# Designing a nanobody against a helix-turn-helix regulator

The target was a helix-turn-helix transcriptional regulator from Bacillota.

Target sequence: MALSDEIILIRKKGYCTQVEFAERIGVSFSTVNRWETGKMSPNVSTMKRLKAYCDALNIEFGNVEKAWLERESNPDENKENKK

Starting nanobody, numbered sequentially along the chain: EVQLQASGGGLVQAGGSLRLSCAASGRTSGLPSMAWFRQAPGKEREFVTAINGVNGRISYTDSVKGRFTISRDNAKNTVYLEMNSLKPEDTAVYYCATSYTVYFEVQESESDYKYWGQGTQVTVSS

Every structure and change in binding described here was predicted by computation, and none was measured.

## The CDR1 and CDR3 contacts

The first candidate, p.Phe104Trp, scored far below the starting nanobody, which served as the template. Phe104, in CDR3, had rested against target Lys48, Arg49 and Ala52. With tryptophan, no reliable complex emerged, perhaps because the larger ring did not fit against this helix.

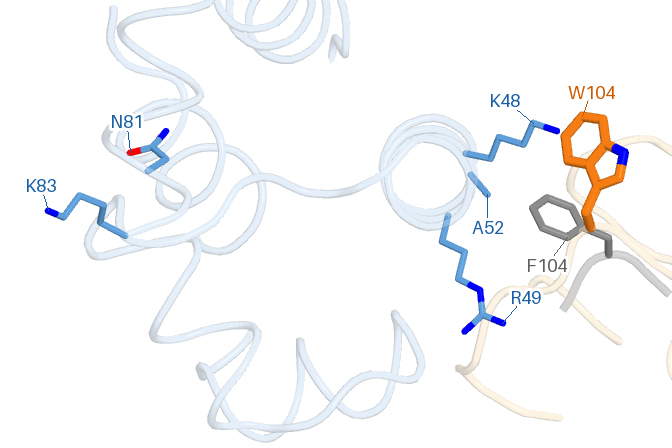
Replacement p.Phe104Trp near target Lys48, Arg49 and Ala52, with the old side chain gray, the new one orange and target residues blue. Only one of the repeated predictions is pictured each time, with dashes for its possible hydrogen bonds; only those that persist from model to model count as bonds in the text.

In CDR1, p.Arg27Ile brought a large predicted loss. Arg27 had leaned on target Glu20 and formed a salt bridge with Glu23, despite the like charge of Arg24 nearby. Isoleucine cannot pair with an acid, which may explain why the binding mode became uncertain.

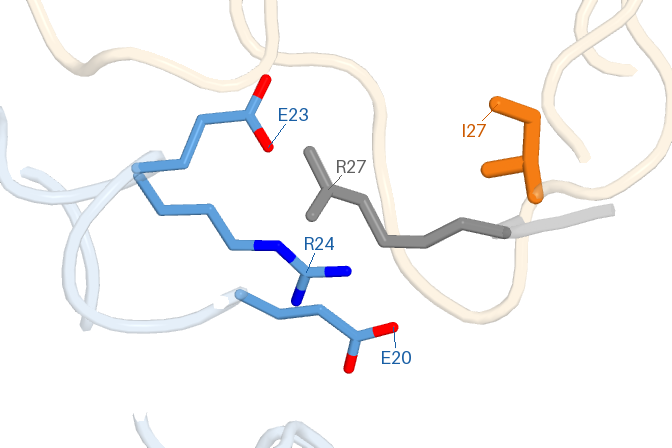
Replacement p.Arg27Ile beside target Glu20, Glu23 and Arg24.

Computed binding went down sharply with p.Leu31Val. Leu31 of CDR1 had touched target Ala56, and the valine candidate could not be placed with confidence. The shorter side chain may have fallen short of that nonpolar surface.

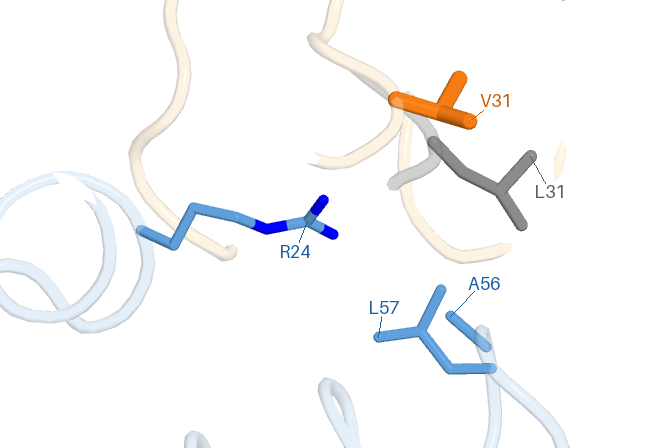
Replacement p.Leu31Val with target Arg24, Ala56 and Leu57.

The candidate carrying p.Glu105Pro ranked far lower. Glu105 of CDR3 had no persistent contact with the target, so contacts did not explain the loss of a clear binding mode. Proline restricts the backbone and might have distorted the loop.

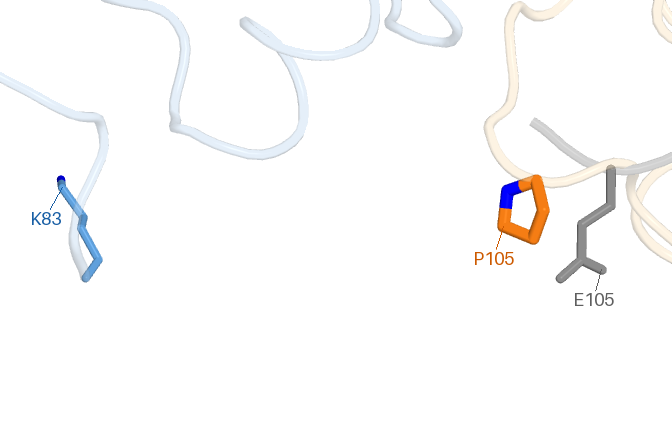
Replacement p.Glu105Pro near target Lys83.

With p.Tyr103Ala, the nanobody was more likely to bind, by the model. Tyr103 of CDR3 had lain against Lys83, at the end of the target chain. Alanine made no lasting contact, but binder Leu31 now reached target Leu57. Removing the ring may have let the nanobody settle more favorably on the helix. This candidate became the template.

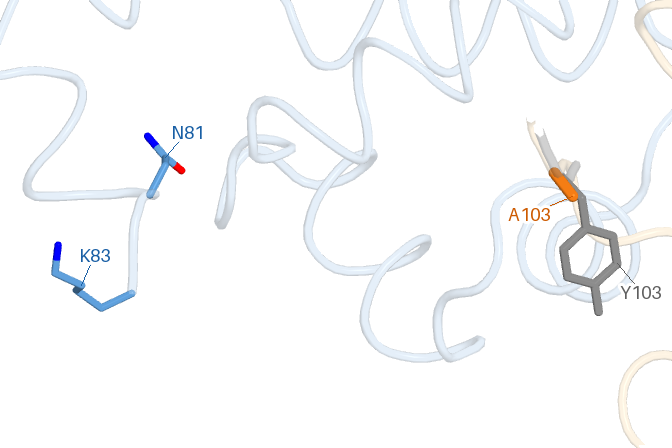
Replacement p.Tyr103Ala near target Asn81 and Lys83.

Together, p.Ser29Leu and p.Val102Asp scored far below the new template. The backbones of Ser29 in CDR1 and Val102 in CDR3 had both hydrogen-bonded to target Arg24, and the valine had also nestled against Arg49 and Tyr53. No dependable pose remained. Burying a carboxylate in place of valine could have been costly, although the two replacements were not separated.

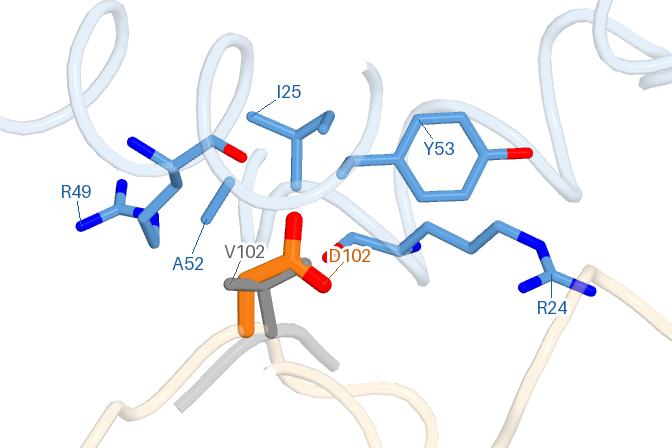
Replacement p.Val102Asp, overlaid on the earlier pose, among target Arg24, Ile25, Arg49, Ala52 and Tyr53.

## The target helix from Lys48 to Leu57

In CDR2, p.Val54Phe sent computed binding steeply down. Val54 had sat against target Ala56, a close meeting of small nonpolar groups. The phenylalanine candidate had no well-defined position on the target, suggesting too little room for a ring.

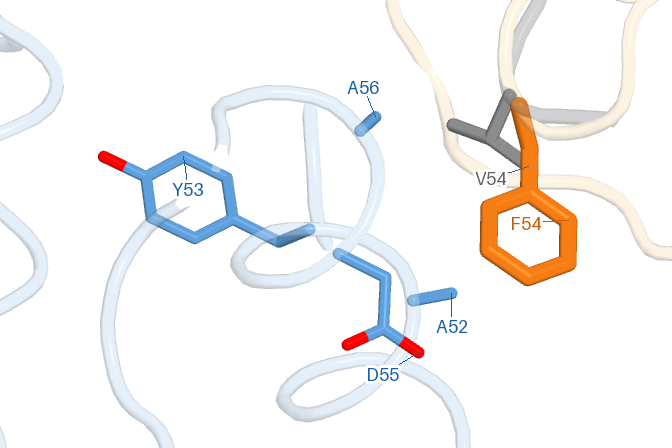
Replacement p.Val54Phe with target Ala52, Tyr53, Asp55 and Ala56.

At the same position, p.Val54Asn also ranked far lower. Asparagine is near valine in size, yet it too left the complex unresolved. Its polar amide was probably a poor partner for the methyl group of target Ala56.

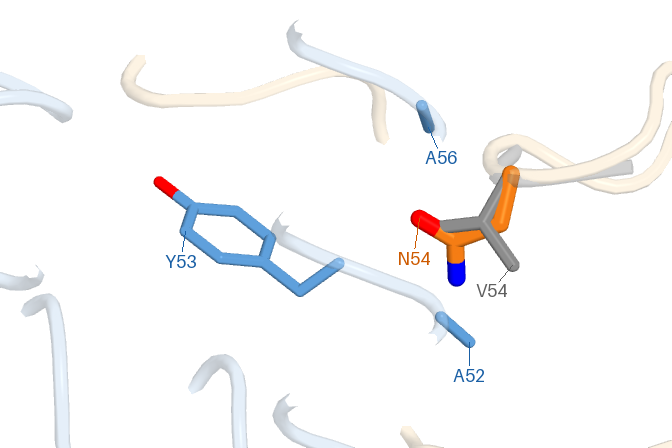
Replacement p.Val54Asn, overlaid on the earlier pose, near target Ala52, Tyr53 and Ala56.

Tried again on the template containing Ala103, p.Phe104Trp gave a large predicted loss. Where phenylalanine had covered target Lys48, Arg49 and Ala52, tryptophan once more produced no trustworthy arrangement. Shrinking the neighboring binder residue had apparently not made room for it.

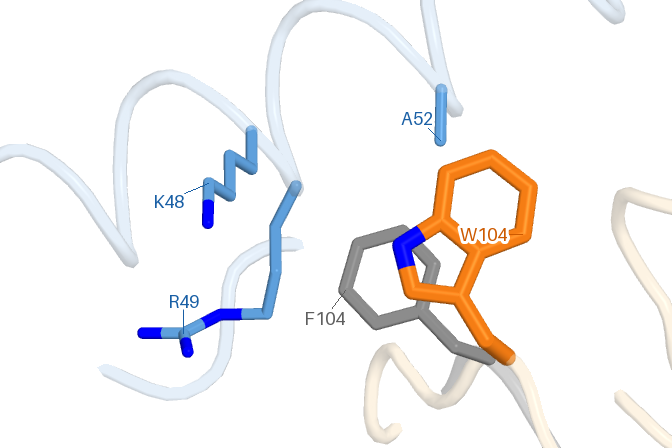
Replacement p.Phe104Trp, overlaid on the earlier pose, beside target Lys48, Arg49 and Ala52.

The CDR2 replacement p.Gly53Leu scored above the template. Neither glycine nor leucine stayed in touch with the target, but contacts shifted elsewhere. Binder Arg27 gained a salt bridge to target Glu20, the Gly30 backbone hydrogen-bonded to target Arg24, and Val102 met target Ala52. Meanwhile, binder Leu31 left target Ala56 and Leu57, and Phe104 left target Ala52. The effect seemed indirect, possibly through a change in loop shape. Leu53 was carried forward.

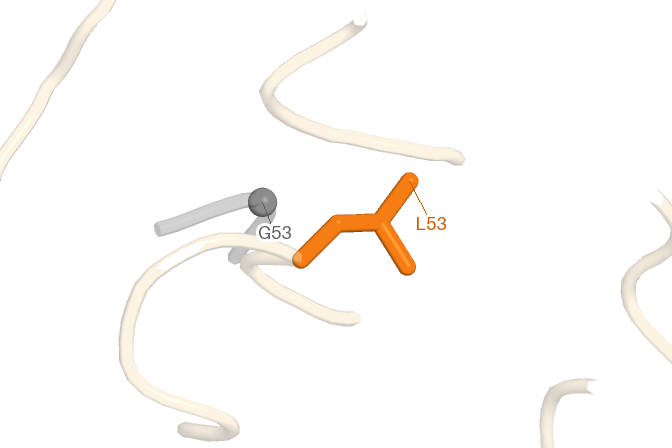
Replacement p.Gly53Leu, with the old binder overlaid on the new pose and no target residue close enough to draw.

Computed binding stayed about level with p.Val102Tyr. Tyrosine preserved the backbone-to-backbone hydrogen bond with target Arg24 and the contact with Ala52. It gave up valine's packing and backbone hydrogen bond with target Arg49, and spread across Arg24, Tyr53 and Ala56 instead. Binder Arg27 also moved clear of the like charge on target Arg24. These changes appeared to cancel, and the template kept valine.

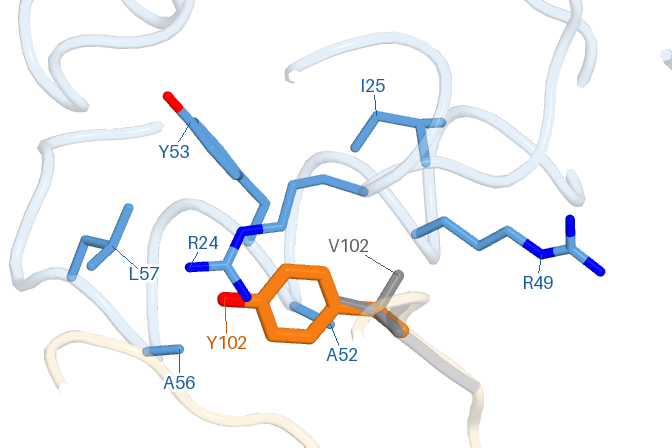
Replacement p.Val102Tyr among target Arg24, Arg49, Ala52, Tyr53 and Ala56.

## The loops across Arg24, Lys48 and Ala56

Combining p.Gly30Ser with p.Phe104Tyr made the nanobody much less likely to bind, by the model. The Gly30 backbone had bonded to target Arg24, while Phe104 had lain along target Lys48 and Arg49. The candidate found no convincing pose. Either a side chain at position 30 or a hydroxyl on the ring at 104 could have been responsible.

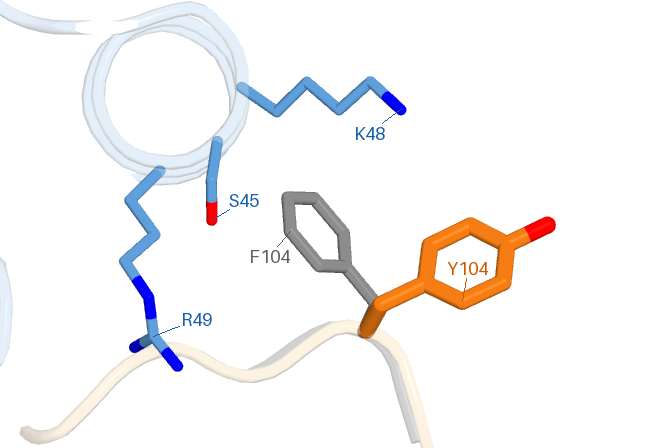
Replacement p.Phe104Tyr, overlaid on the earlier pose, near target Ser45, Lys48 and Arg49.

The pair p.Ser29Leu and p.Phe104Leu brought a predicted gain. Leu29 retained serine's backbone hydrogen bond to target Arg24 and added a nonpolar contact with Leu57. Leu104 still touched target Lys48 but no longer Arg49, and the backbone of binder Val102 lost its hydrogen bond to that arginine. Covering target Leu57 was a plausible benefit, though neither replacement could be credited alone. Both entered the template. The presence of Leu29 here also cast suspicion on Asp102 in the earlier pair, albeit on a different template.

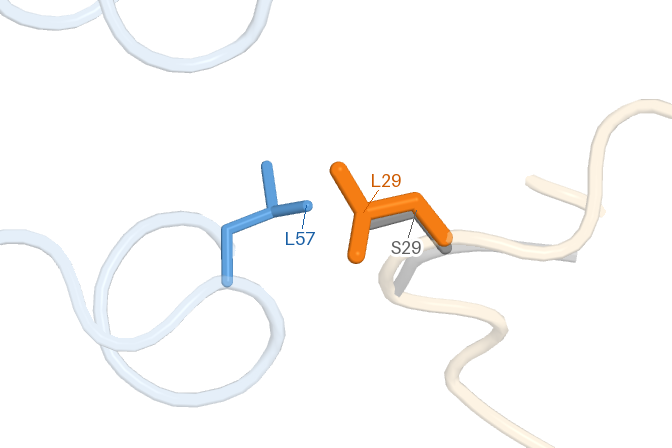
Replacement p.Ser29Leu beside target Leu57.

A candidate with p.Leu29Met and p.Thr101Tyr ranked far lower. Leu29 had engaged target Arg24 and Leu57, and Thr101 in CDR3 had hydrogen-bonded to the backbone of target Glu23. The new complex was too uncertain to interpret. Tyrosine holds its hydroxyl much farther out than threonine and may have broken that bond, but methionine could also have contributed.

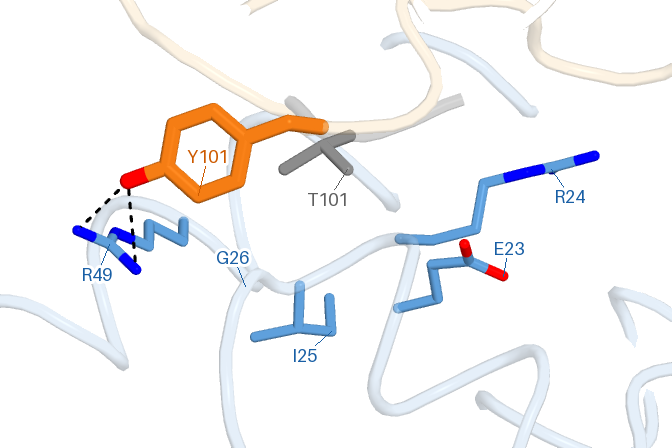
Replacement p.Thr101Tyr near target Glu23, Arg24, Ile25, Gly26 and Arg49.

With p.Val54Ile, computed binding went down. Isoleucine kept valine's contact with target Ala56 and extended to Ala52, so touching more of the target did not ensure a gain. Taken with the phenylalanine and asparagine candidates, this suggested a site suited to a small nonpolar side chain.

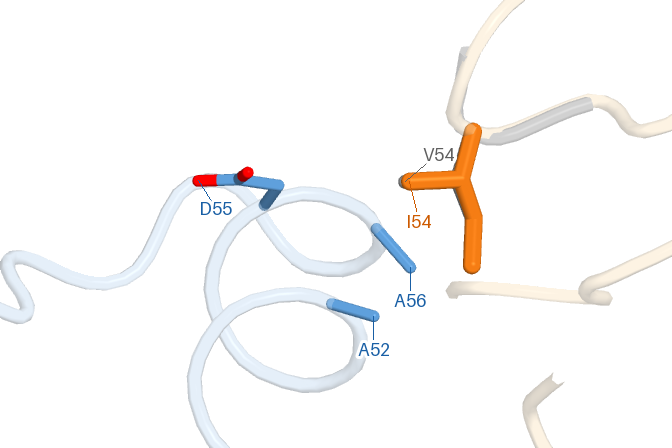
Replacement p.Val54Ile with target Ala52, Asp55 and Ala56.

The predicted loss from p.Gly30Val was large. The backbone of Gly30 had hydrogen-bonded to target Arg24, and with valine the nanobody had no reliable placement. Glycine fits tight spaces and backbone angles that other residues resist. A need for either would also be consistent with the earlier Ser30 candidate.

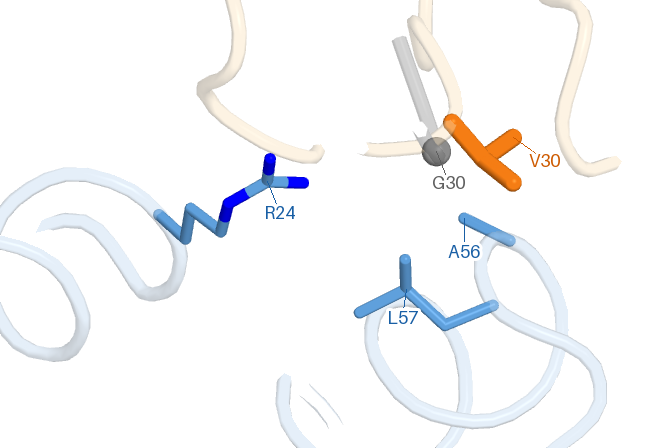
Replacement p.Gly30Val, overlaid on the earlier pose, near target Arg24, Ala56 and Leu57.

In CDR3, p.Tyr100Leu with p.Leu104Phe scored below the template. Leu100 lay against target Glu23 and Arg24, as tyrosine had, and Phe104 regained target Arg49 alongside Lys48. These contacts offered no clear reason for the decline. Tyrosine's flat ring may have suited the arginine better, or leucine may have been preferable at 104.

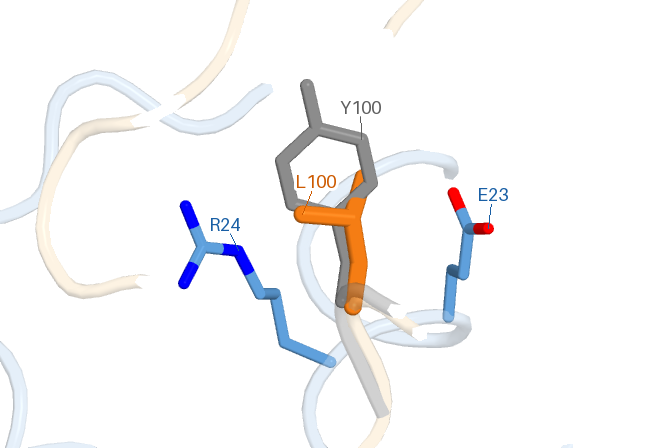
Replacement p.Tyr100Leu beside target Glu23 and Arg24.

The replacement p.Leu29Val ranked about even with the template. Valine maintained both the backbone hydrogen bond to target Arg24 and the contact with Leu57, suggesting that either branched nonpolar side chain could serve. Leucine was retained.

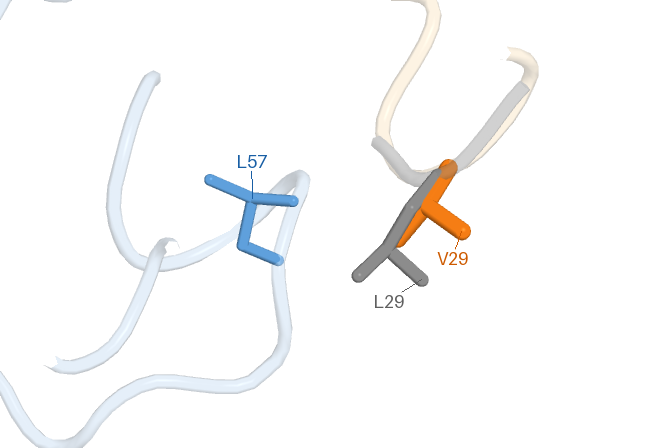
Replacement p.Leu29Val beside target Leu57.

## What the target wants from a binder

The best design carried p.Ser29Leu, p.Gly53Leu, p.Tyr103Ala and p.Phe104Leu. It ranked far higher than the starting nanobody, and its interface was predicted with confidence.

Final sequence: EVQLQASGGGLVQAGGSLRLSCAASGRTLGLPSMAWFRQAPGKEREFVTAINLVNGRISYTDSVKGRFTISRDNAKNTVYLEMNSLKPEDTAVYYCATSYTVALEVQESESDYKYWGQGTQVTVSS

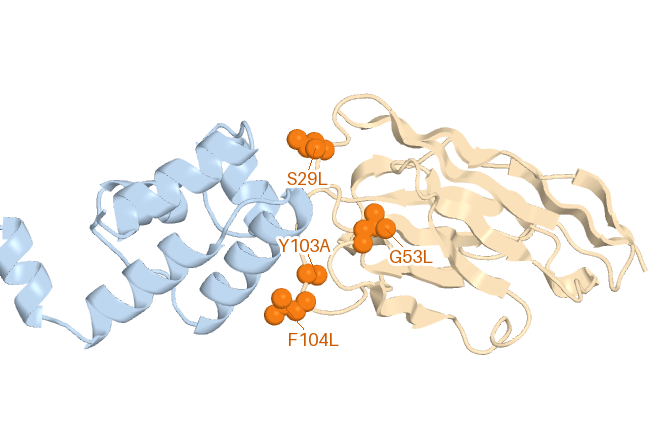
The final complex, with the target pale blue, the nanobody pale orange and side chains that differ from the start as orange spheres.

The predictions favored a binder that met target Glu20, Glu23 and Arg24 with complementary charges and hydrogen bonds. Binder Arg27 paired with Glu20, and Lys114 with Glu23. The backbones of binder residues 29, 30 and 102 held target Arg24, while Thr101 bonded to the Glu23 backbone and Tyr100 lay across both residues. A positive charge at 27 and glycine at 30 looked worth preserving, as did Tyr100 and Thr101, although those two were replaced only in pairs.

Along the target helix from Lys48 to Leu57, the predictions favored nonpolar side chains of modest size. These were leucine or valine at binder position 29 against Leu57, valine at 54 against Ala56, and leucine at 104 against Lys48, the last supported only by paired replacements. Position 102 accepted valine or tyrosine against target Ala52 and Tyr53. Binder Leu53 and Ala103 were favored without steady contacts of their own.

The predictions argued against tryptophan at binder position 104, a larger or polar residue at 54, isoleucine at 27, valine at 30 or 31, and proline at 105, with less certain evidence against aspartate at 102. Reaching additional target residues was not enough by itself to improve predicted binding.